# Changing a minibinder against a Xanthomonadaceae response regulator receiver domain

Target sequence: MNILLIEDDEIKGGQLHDFIAQAYPHATLRWERSFSSGLRSIVSAETFDALILDMSLPDNDLGEMDGSGEETFAGRDLLSQMKFRGVSIPTIVVTMFDNFGKGESRVSLEELGASLIRQFSPMLRGVVYYSIAKEGWRASLKKYLDALKGEL

Starting binder, 64 residues: MSFEDIARQMEALFEKHYEEAGNRFSEEDYNELAYLFSRYARSEGHDPKEIEAQKAYIRRKYLR

A model of the two together, with the target as the first chain:
């Protein structure tokens, strides 16, 4: 199983990486840390069986962020790029986001998850809610990855 | 990736979607695809002026 991880946070990314390496010792994992490096991997000749995607990413590996000030997430834009291009890598979103936007435009994590599922299914297989302090994300992520492995 | 490579790649994808839509785009179709182009080009560090010029060219090609 060839897995692409797109996650810029070193703690979260490290925990995801270590969990995947332990739970799937024969999987190949590529870890990209930005929208641009992630998109390059997605459009490359390399094939991936699964994508693990964070919603909040910098534009590039230098850590530069989109300066537009819009309430958008680079991870959602990556899903849109894949959809537009007809690139259908089975995707699992792993996010710790509690609020989407600010002030009057806030969106709950549940509302964000439902919106992503509506827009990007069946490519998007699920949303896993990550917490540093809680272990529940490991079982949820394993459930999705086991299902994808069974499809190979 | 160079701006010219991104522009060429995205124009090819615009053309594919245009043909699938029956050789017509709405304003909404253009806006969605133009946003995706702009997002990609900005992430690669390209000049906003070049990006807007390319979007204007694509708009003229597909909405007229």
């Amino acid at each position: 199983m060839n897995i692409l991880l797109i996650e810029d946070d070193e703690i979260k990314g490290g925990q995801l990486h270590d969990f995947i390496a332990q739970a799937y010792p024969h999987a190949t994992l590529r870890w990209e840390r930005s929208f641009s490096s992630g998109l390059r991997s997605i459009v490359s000749a390399e094939t991936f069986d699964a994508l693990i995607l964070d919603m909040s990413l910098p534009d590039n590996d230098l850590g530069e962020m989109d300066g537009s000030g819009e309430e958008t997430f680079a991870g959602r834009d990556l899903l849109s790029q894949m959809k537009f291009r007809g690139v259908s890598i089975p995707t699992i979103v792993v996010t710790m986001f509690d609020n989407f936007g600010k002030g009057e435009s806030r969106v709950s994590l549940e509302e964000l998850g439902a919106s992503l599922i509506r827009q990007f299914s069946p490519m998007l297989r699920g949303v896993v809610y990550y917490s540093i302090a809680k272990e529940g994300w490991r079982a949820s992520l394993k459930k999705y990855l086991d299902a994808l492995k069974g499809e190979l | 990736m160079s701006f010219e490579d991104i522009a060429r790649q995205m124009e090819a994808l615009f053309e594919k979607h245009y043909e699938e839509a029956g050789n017509r785009f709405s304003e909404e179709d253009y806006n969605e695809l133009a946003y995706l182009f702009s997002r990609y080009a900005r992430s690669e560090g390209h000049d906003p002026k070049e990006i807007e010029a390319q979007k204007a060219y694509i708009r003229r090609k597909y909405l007229r």

The target is a response regulator receiver domain-containing protein from Xanthomonadaceae, and the sequence shown may be just one domain of it. The site takes in target helix residues F35, S36, L39, R40, V43, A74, D77, S80, Q81, F84 and R85, along with loop residues D59, N60 and D66. The binder meets it with helices 1 and 2.

All structures and effects on binding are a prediction model's presumably reasonable guesses, and none has been measured. Each candidate is built from and compared with the reference, the best design up to that point. Changes always refer to binder residues.

## E44A

Binder E44, on helix 2, forms a salt bridge with target R40. With alanine here, the candidate is expected to be a much weaker binder, and it has no reliable docked position. Alanine cannot pair with arginine, so the lost bridge is the likely cause.

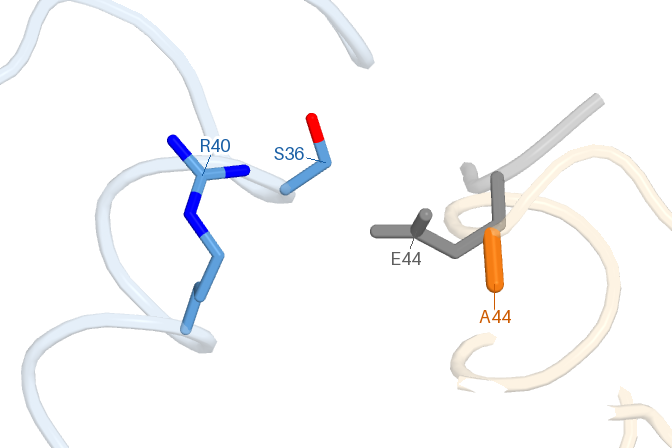
E44A beside target S36 and R40, with the old side chain in gray, the new one in orange and target residues in blue, as in all the close-ups. In every panel, a dashed line is a polar contact in that particular model; the text goes by what most predictions agree on, which may be fewer bonds.

## H17V

On helix 1, H17 lies against target F84 and hydrogen bonds to its backbone. Valine makes a much poorer predicted binder, whose placement is uncertain. Its short, nonpolar side chain cannot make the hydrogen bond and probably reaches the ring less well.

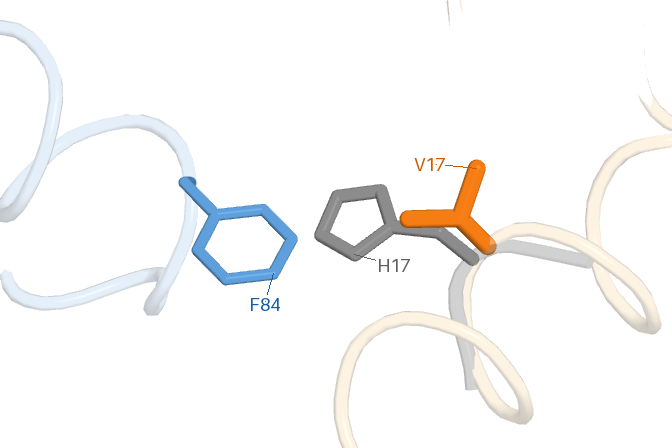
H17V with target F84.

## L33M, L36F, R39D and E44A

These changes all fall on helix 2. L33 touches target F84, while L36 sits against target S80, Q81 and F84 and makes a backbone hydrogen bond to Q81. R39 contacts target F35 and forms salt bridges with D59 and D77, and E44 pairs with target R40.

The combination is expected to be a far weaker binder and yields no trustworthy complex. E44A is damaging even alone, and R39D plausibly adds repulsion from the target's aspartates, but the contributions cannot be separated.

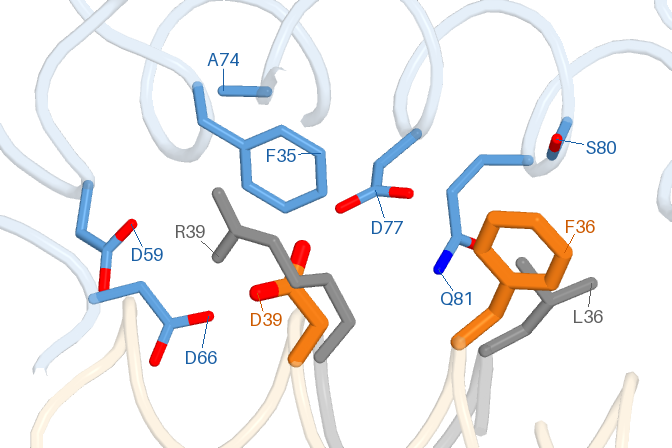
L36F and R39D among target F35, D59, D77, S80 and Q81.

## R39Y

Here the arginine that links target D59 and D77 and leans on F35 is the only residue replaced. The result is a much poorer predicted binder with no dependable pose. Tyrosine could in principle stack on F35, but it is neutral, which suggests that this acidic patch needs the positive charge.

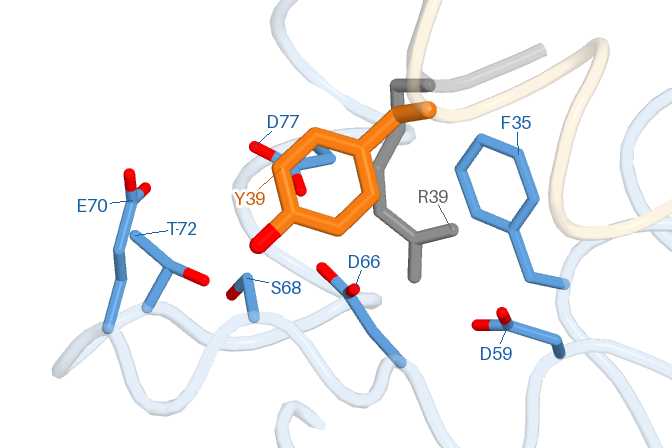
R39Y near target F35, D59, D66 and D77.

## S43Y

S43 is a small helix 2 residue resting against target F35 and D59. The tyrosine candidate is expected to be a much weaker binder. The model cannot place it with confidence, perhaps because a large ring does not fit where the helix runs close to the target.

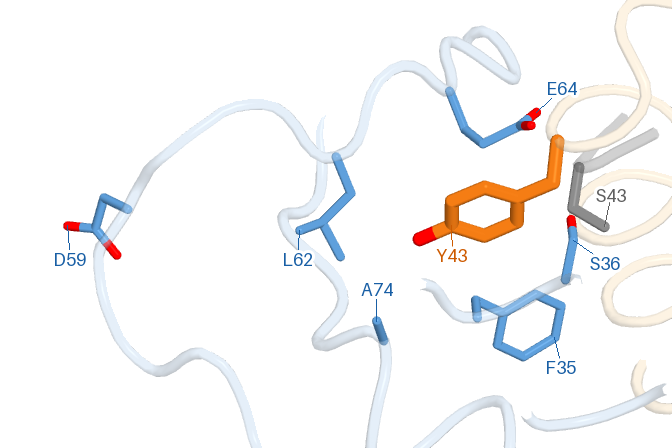
S43Y with target F35, S36 and D59.

## L13P

L13, within helix 1, packs against target F84 and R85. Proline gives a poorer predicted binder, and its docking is uncertain. Proline lacks the backbone NH that a helix uses for hydrogen bonding, so it may distort helix 1 as well as remove the leucine's contact.

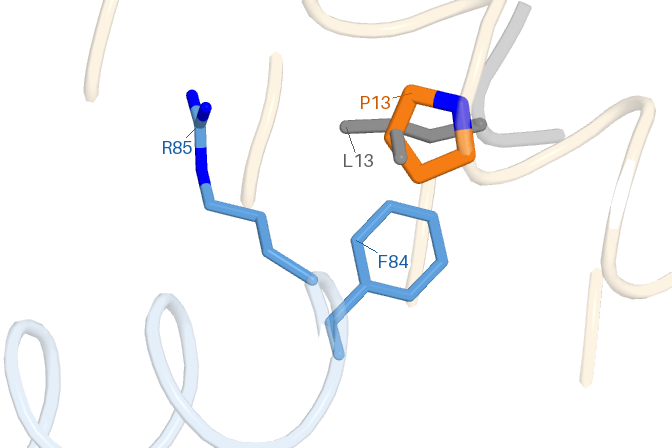
L13P beside target F84 and R85.

## L13F, H17R, Y35W and L36F

In the reference, L13, H17 and L36 surround target F84, and Y35 on helix 2 touches and hydrogen bonds to target D77. With all four replaced, the design is expected to be a far weaker binder. No convincing pose emerges. Every new side chain is larger, so crowding is plausible, though no single change can be blamed.

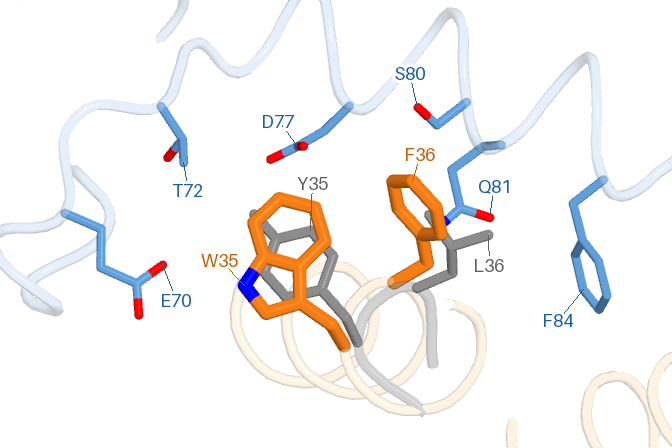
L36F and Y35W near target D77, S80, Q81 and F84.

## Q9E

Q9, on helix 1, hydrogen bonds to target R85. Glutamate makes a better predicted binder, and this candidate becomes the reference. E9 forms a salt bridge with R85. The side chain keeps nearly the same shape while gaining a complementary charge, which probably explains the gain.

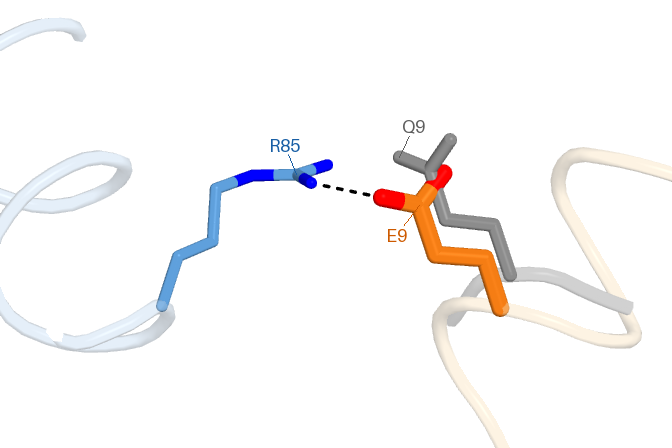
Q9E with target R85.

## L13A

This change trims the leucine that lies against target F84 and R85 to a methyl group. The candidate is a much poorer predicted binder and cannot be docked reliably. With the neighboring binder residues as they are, removing the leucine probably leaves a gap in the nonpolar packing.

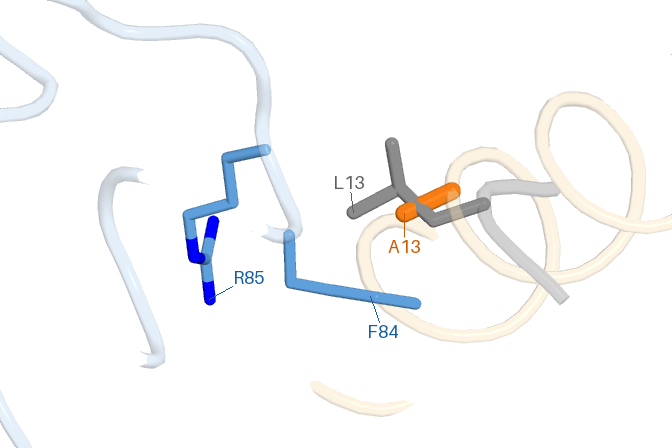
L13A next to target F84 and R85.

## L33Y

L33 is one of the helix 2 residues touching target F84. With tyrosine in its place, the design is expected to be a stronger binder, so L33Y joins Q9E in the reference. Y33 itself has no consistent contact with the target, but neighboring binder E32 now lies against F84. The benefit may be indirect, and the contacts do not clearly explain it.

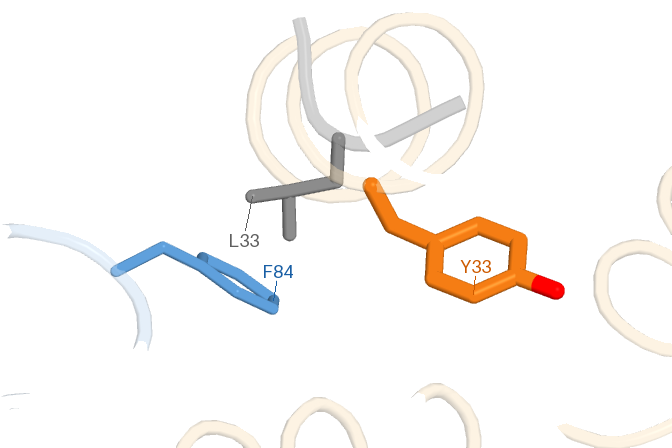
L33Y with target F84.

## E9D, L13F, E32R and R39Y

E9 pairs with target R85, L13 touches target F84 and R85, E32 rests on F84, and R39 bridges target D59 and D77 beside F35. Changing them together produces a much poorer predicted binder without a credible pose. R39Y is harmful alone in the starting design and may be enough to account for this, so little can be said about the other changes.

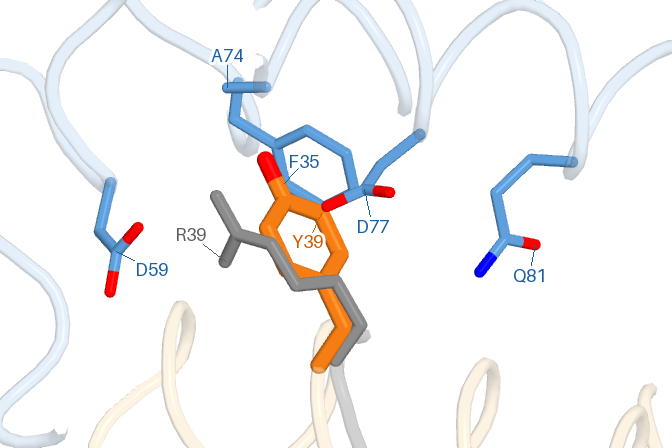
R39Y among target F35, D59, A74, D77 and Q81.

## Y35R

Y35 contacts target D77 and hydrogen bonds to it. The arginine candidate is expected to be a much weaker binder.

R35 does form a salt bridge with D77, and it touches target T72. Binder M10, L36 and R39 also gain contacts with target Q81, D77 and A74, respectively. However, binder E32 leaves target F84, and binder R42 loses its salt bridge with target D66. In this setting the rearrangement seems to cost more than the new charge pair returns.

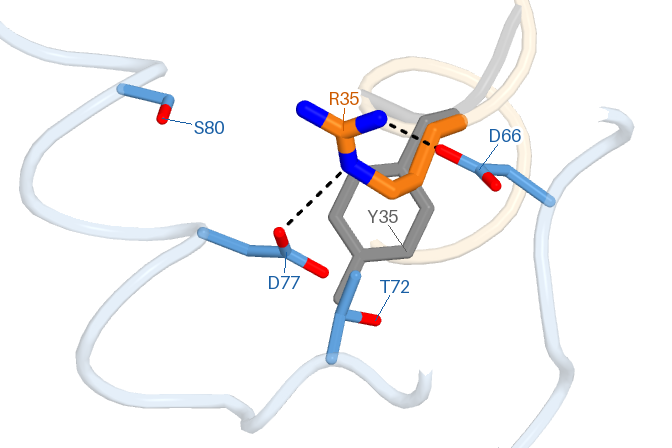
Y35R with target D66, T72, D77 and S80.

## L36K

L36 sits in the middle of the interface, against target S80, Q81 and F84. Lysine here gives a far poorer predicted binder, and its position on the target is unresolved. A likely reason is that it trades branched, nonpolar packing for a charge that is costly to bury.

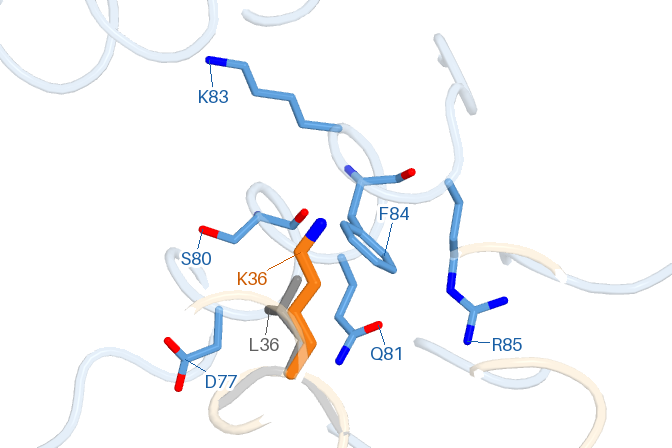
L36K among target D77, S80, Q81, F84 and R85.

## E44P

The glutamate paired with target R40 is now replaced by proline. This candidate is expected to be a much weaker binder and has no reliable pose. As with alanine, the acidic group is gone, pointing again to the salt bridge. Proline may also disturb helix 2.

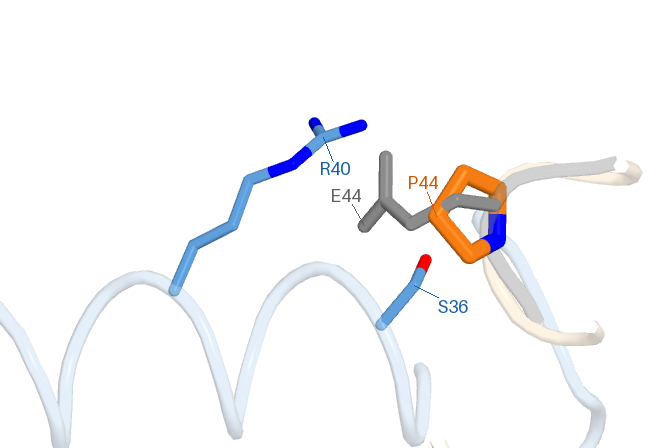
E44P beside target S36 and R40.

## Y40F

Binder Y40, on helix 2, packs against target L39. Removing its hydroxyl gives a better predicted binder, and Y40F is carried into the reference. F40 keeps the same contact with L39. The contacts alone do not explain the gain, but a wholly nonpolar ring may suit the leucine better than one with a polar tip.

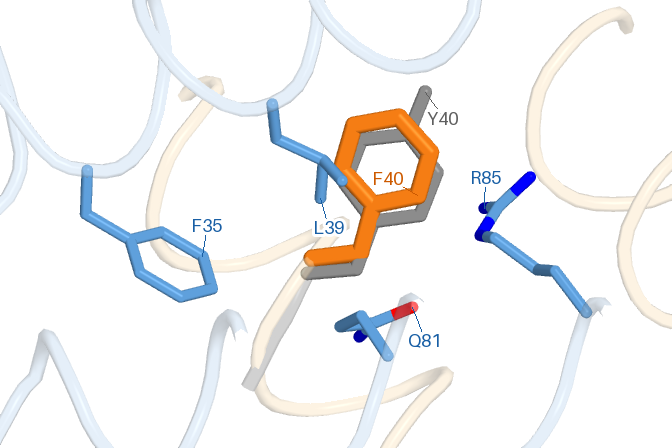
Y40F with target F35, L39, Q81 and R85.

## E9Y, L13E, F14N and S43R

On helix 1, E9 pairs with target R85, L13 lies against target F84 and R85, and F14 only grazes F84. On helix 2, S43 now touches target F35, S36 and D59.

Together the changes make a much poorer predicted binder, for which the model finds no dependable placement. Possible causes include the lost salt bridge, polar groups near F84 and bulk at position 43, but this candidate does not distinguish among them.

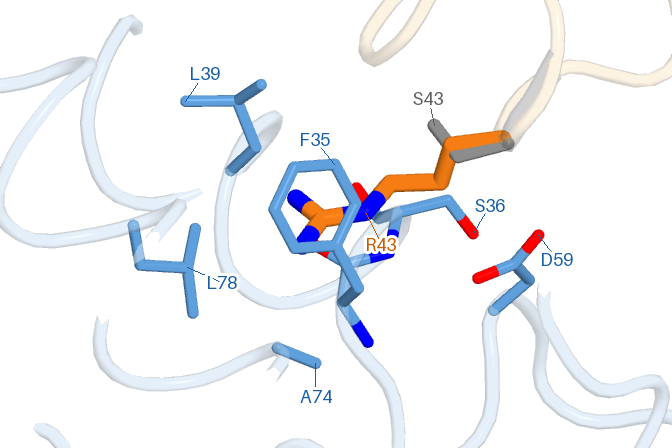
S43R near target F35, S36, L39 and D59.

## M10Y, L13A, D29L and Y35R

On helix 1, M10 touches target F84, and L13 touches F84 and R85. On helix 2, D29 has no consistent target contact, and Y35 hydrogen bonds to target D77. This candidate is expected to be a stronger binder, and all four changes enter the reference.

Y10 packs against target Q81, F84 and R85 and hydrogen bonds to Q81 and R85. A13 still touches F84 and R85, L29 brushes F84, and R35 forms a salt bridge with D77. Elsewhere, binder E9 adds packing against R85 and Y33 reaches F84, while S43 loses contact with target D59.

L13A and Y35R each make a much poorer predicted binder when tried alone, so their effects appear to depend on their surroundings. One reading is that the larger Y10, about a helical turn from position 13, uses room freed by the alanine and makes up for the lost packing. Neither M10Y nor D29L is tested alone, so the credit belongs to the set.

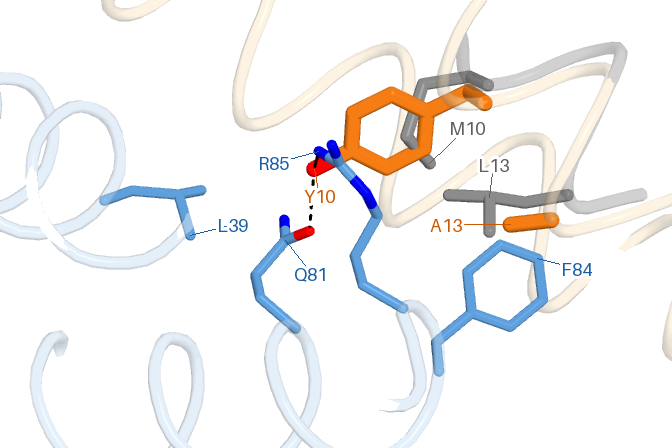
M10Y and L13A with target L39, Q81, F84 and R85.

## F14S

F14, on helix 1, makes only marginal contact with target F84. With serine, the design is a much poorer predicted binder.

S14 has no consistent target contact, and the binder shifts on the site. Binder F40 gains contact with target R85, but Y10 loses its hydrogen bond to target Q81, E9 its packing against R85, and M1 its contact with target R40. The phenylalanine probably supports the binder's own helix packing, holding other residues in place.

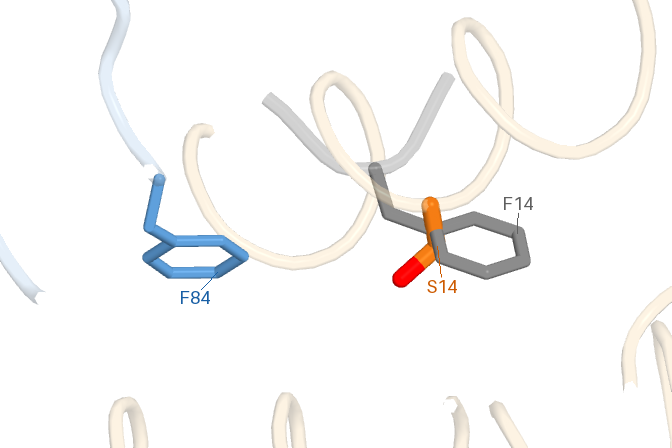
F14S beside target F84.

## F40H

Binder F40 rests against target L39. The histidine candidate is expected to be a weaker binder, and the reference keeps phenylalanine. H40 still touches L39, while binder S43 gains contact with target S36 and binder M1 loses target R40. Phenylalanine outdoes both tyrosine and histidine here, which suggests a preference for a ring without polar groups.

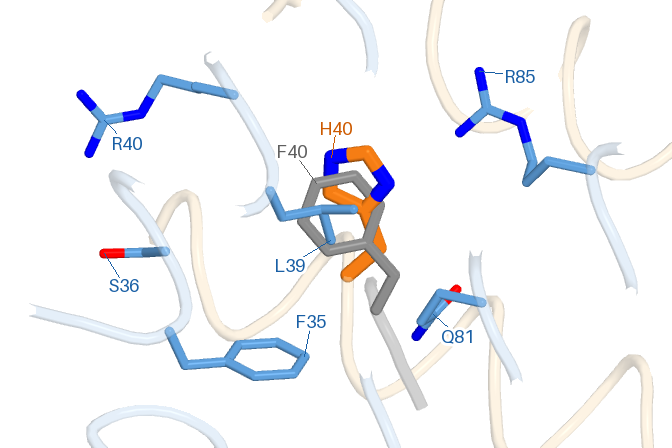
F40H among target F35, S36, L39, R40, Q81 and R85.

## The best design and what the target favors

The best design carries Q9E, M10Y, L13A, D29L, L33Y, Y35R and Y40F. It is a much better predicted binder than the starting design, and its interface is modelled with confidence.

Final sequence: MSFEDIAREYEAAFEKHYEEAGNRFSEELYNEYARLFSRFARSEGHDPKEIEAQKAYIRRKYLR

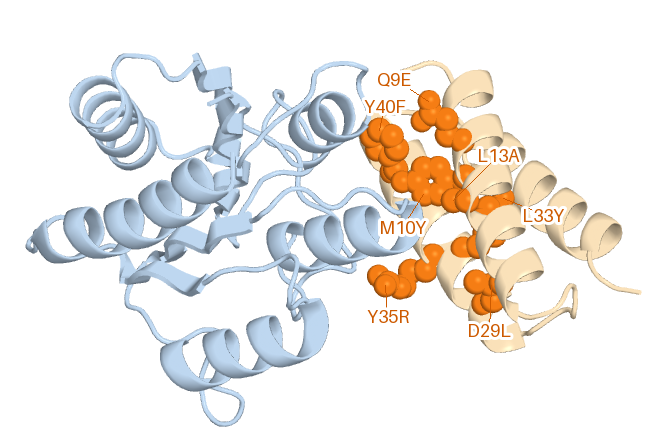
The whole final complex, with the target in pale blue, the binder in pale orange and the side chains that differ from the start as orange spheres.

The predictions favor a closely packed center around target F84. Binder Y10, A13, H17, E32, Y33 and L36 surround this ring, with H17 hydrogen bonding to its backbone and Y10 to target Q81 and R85. Nonpolar residues suit binder positions 36 and 40: leucine against target S80, Q81 and F84, and phenylalanine against target L39.

Around that center they favor complementary charges. Glutamates at binder positions 9 and 44 pair with target R85 and R40, respectively, and arginine at 39 bridges target D59 and D77. Arginine at 35 and alanine at 13 are favored only as part of the set that includes Y10 and L29.

The predictions argue against removing the charge at binder position 39 or 44, putting lysine at 36 or valine at 17, placing a bulky residue at 43, and introducing proline into the contacting helices. They also favor keeping binder F14, which seems to hold the interface in shape despite making so little contact itself.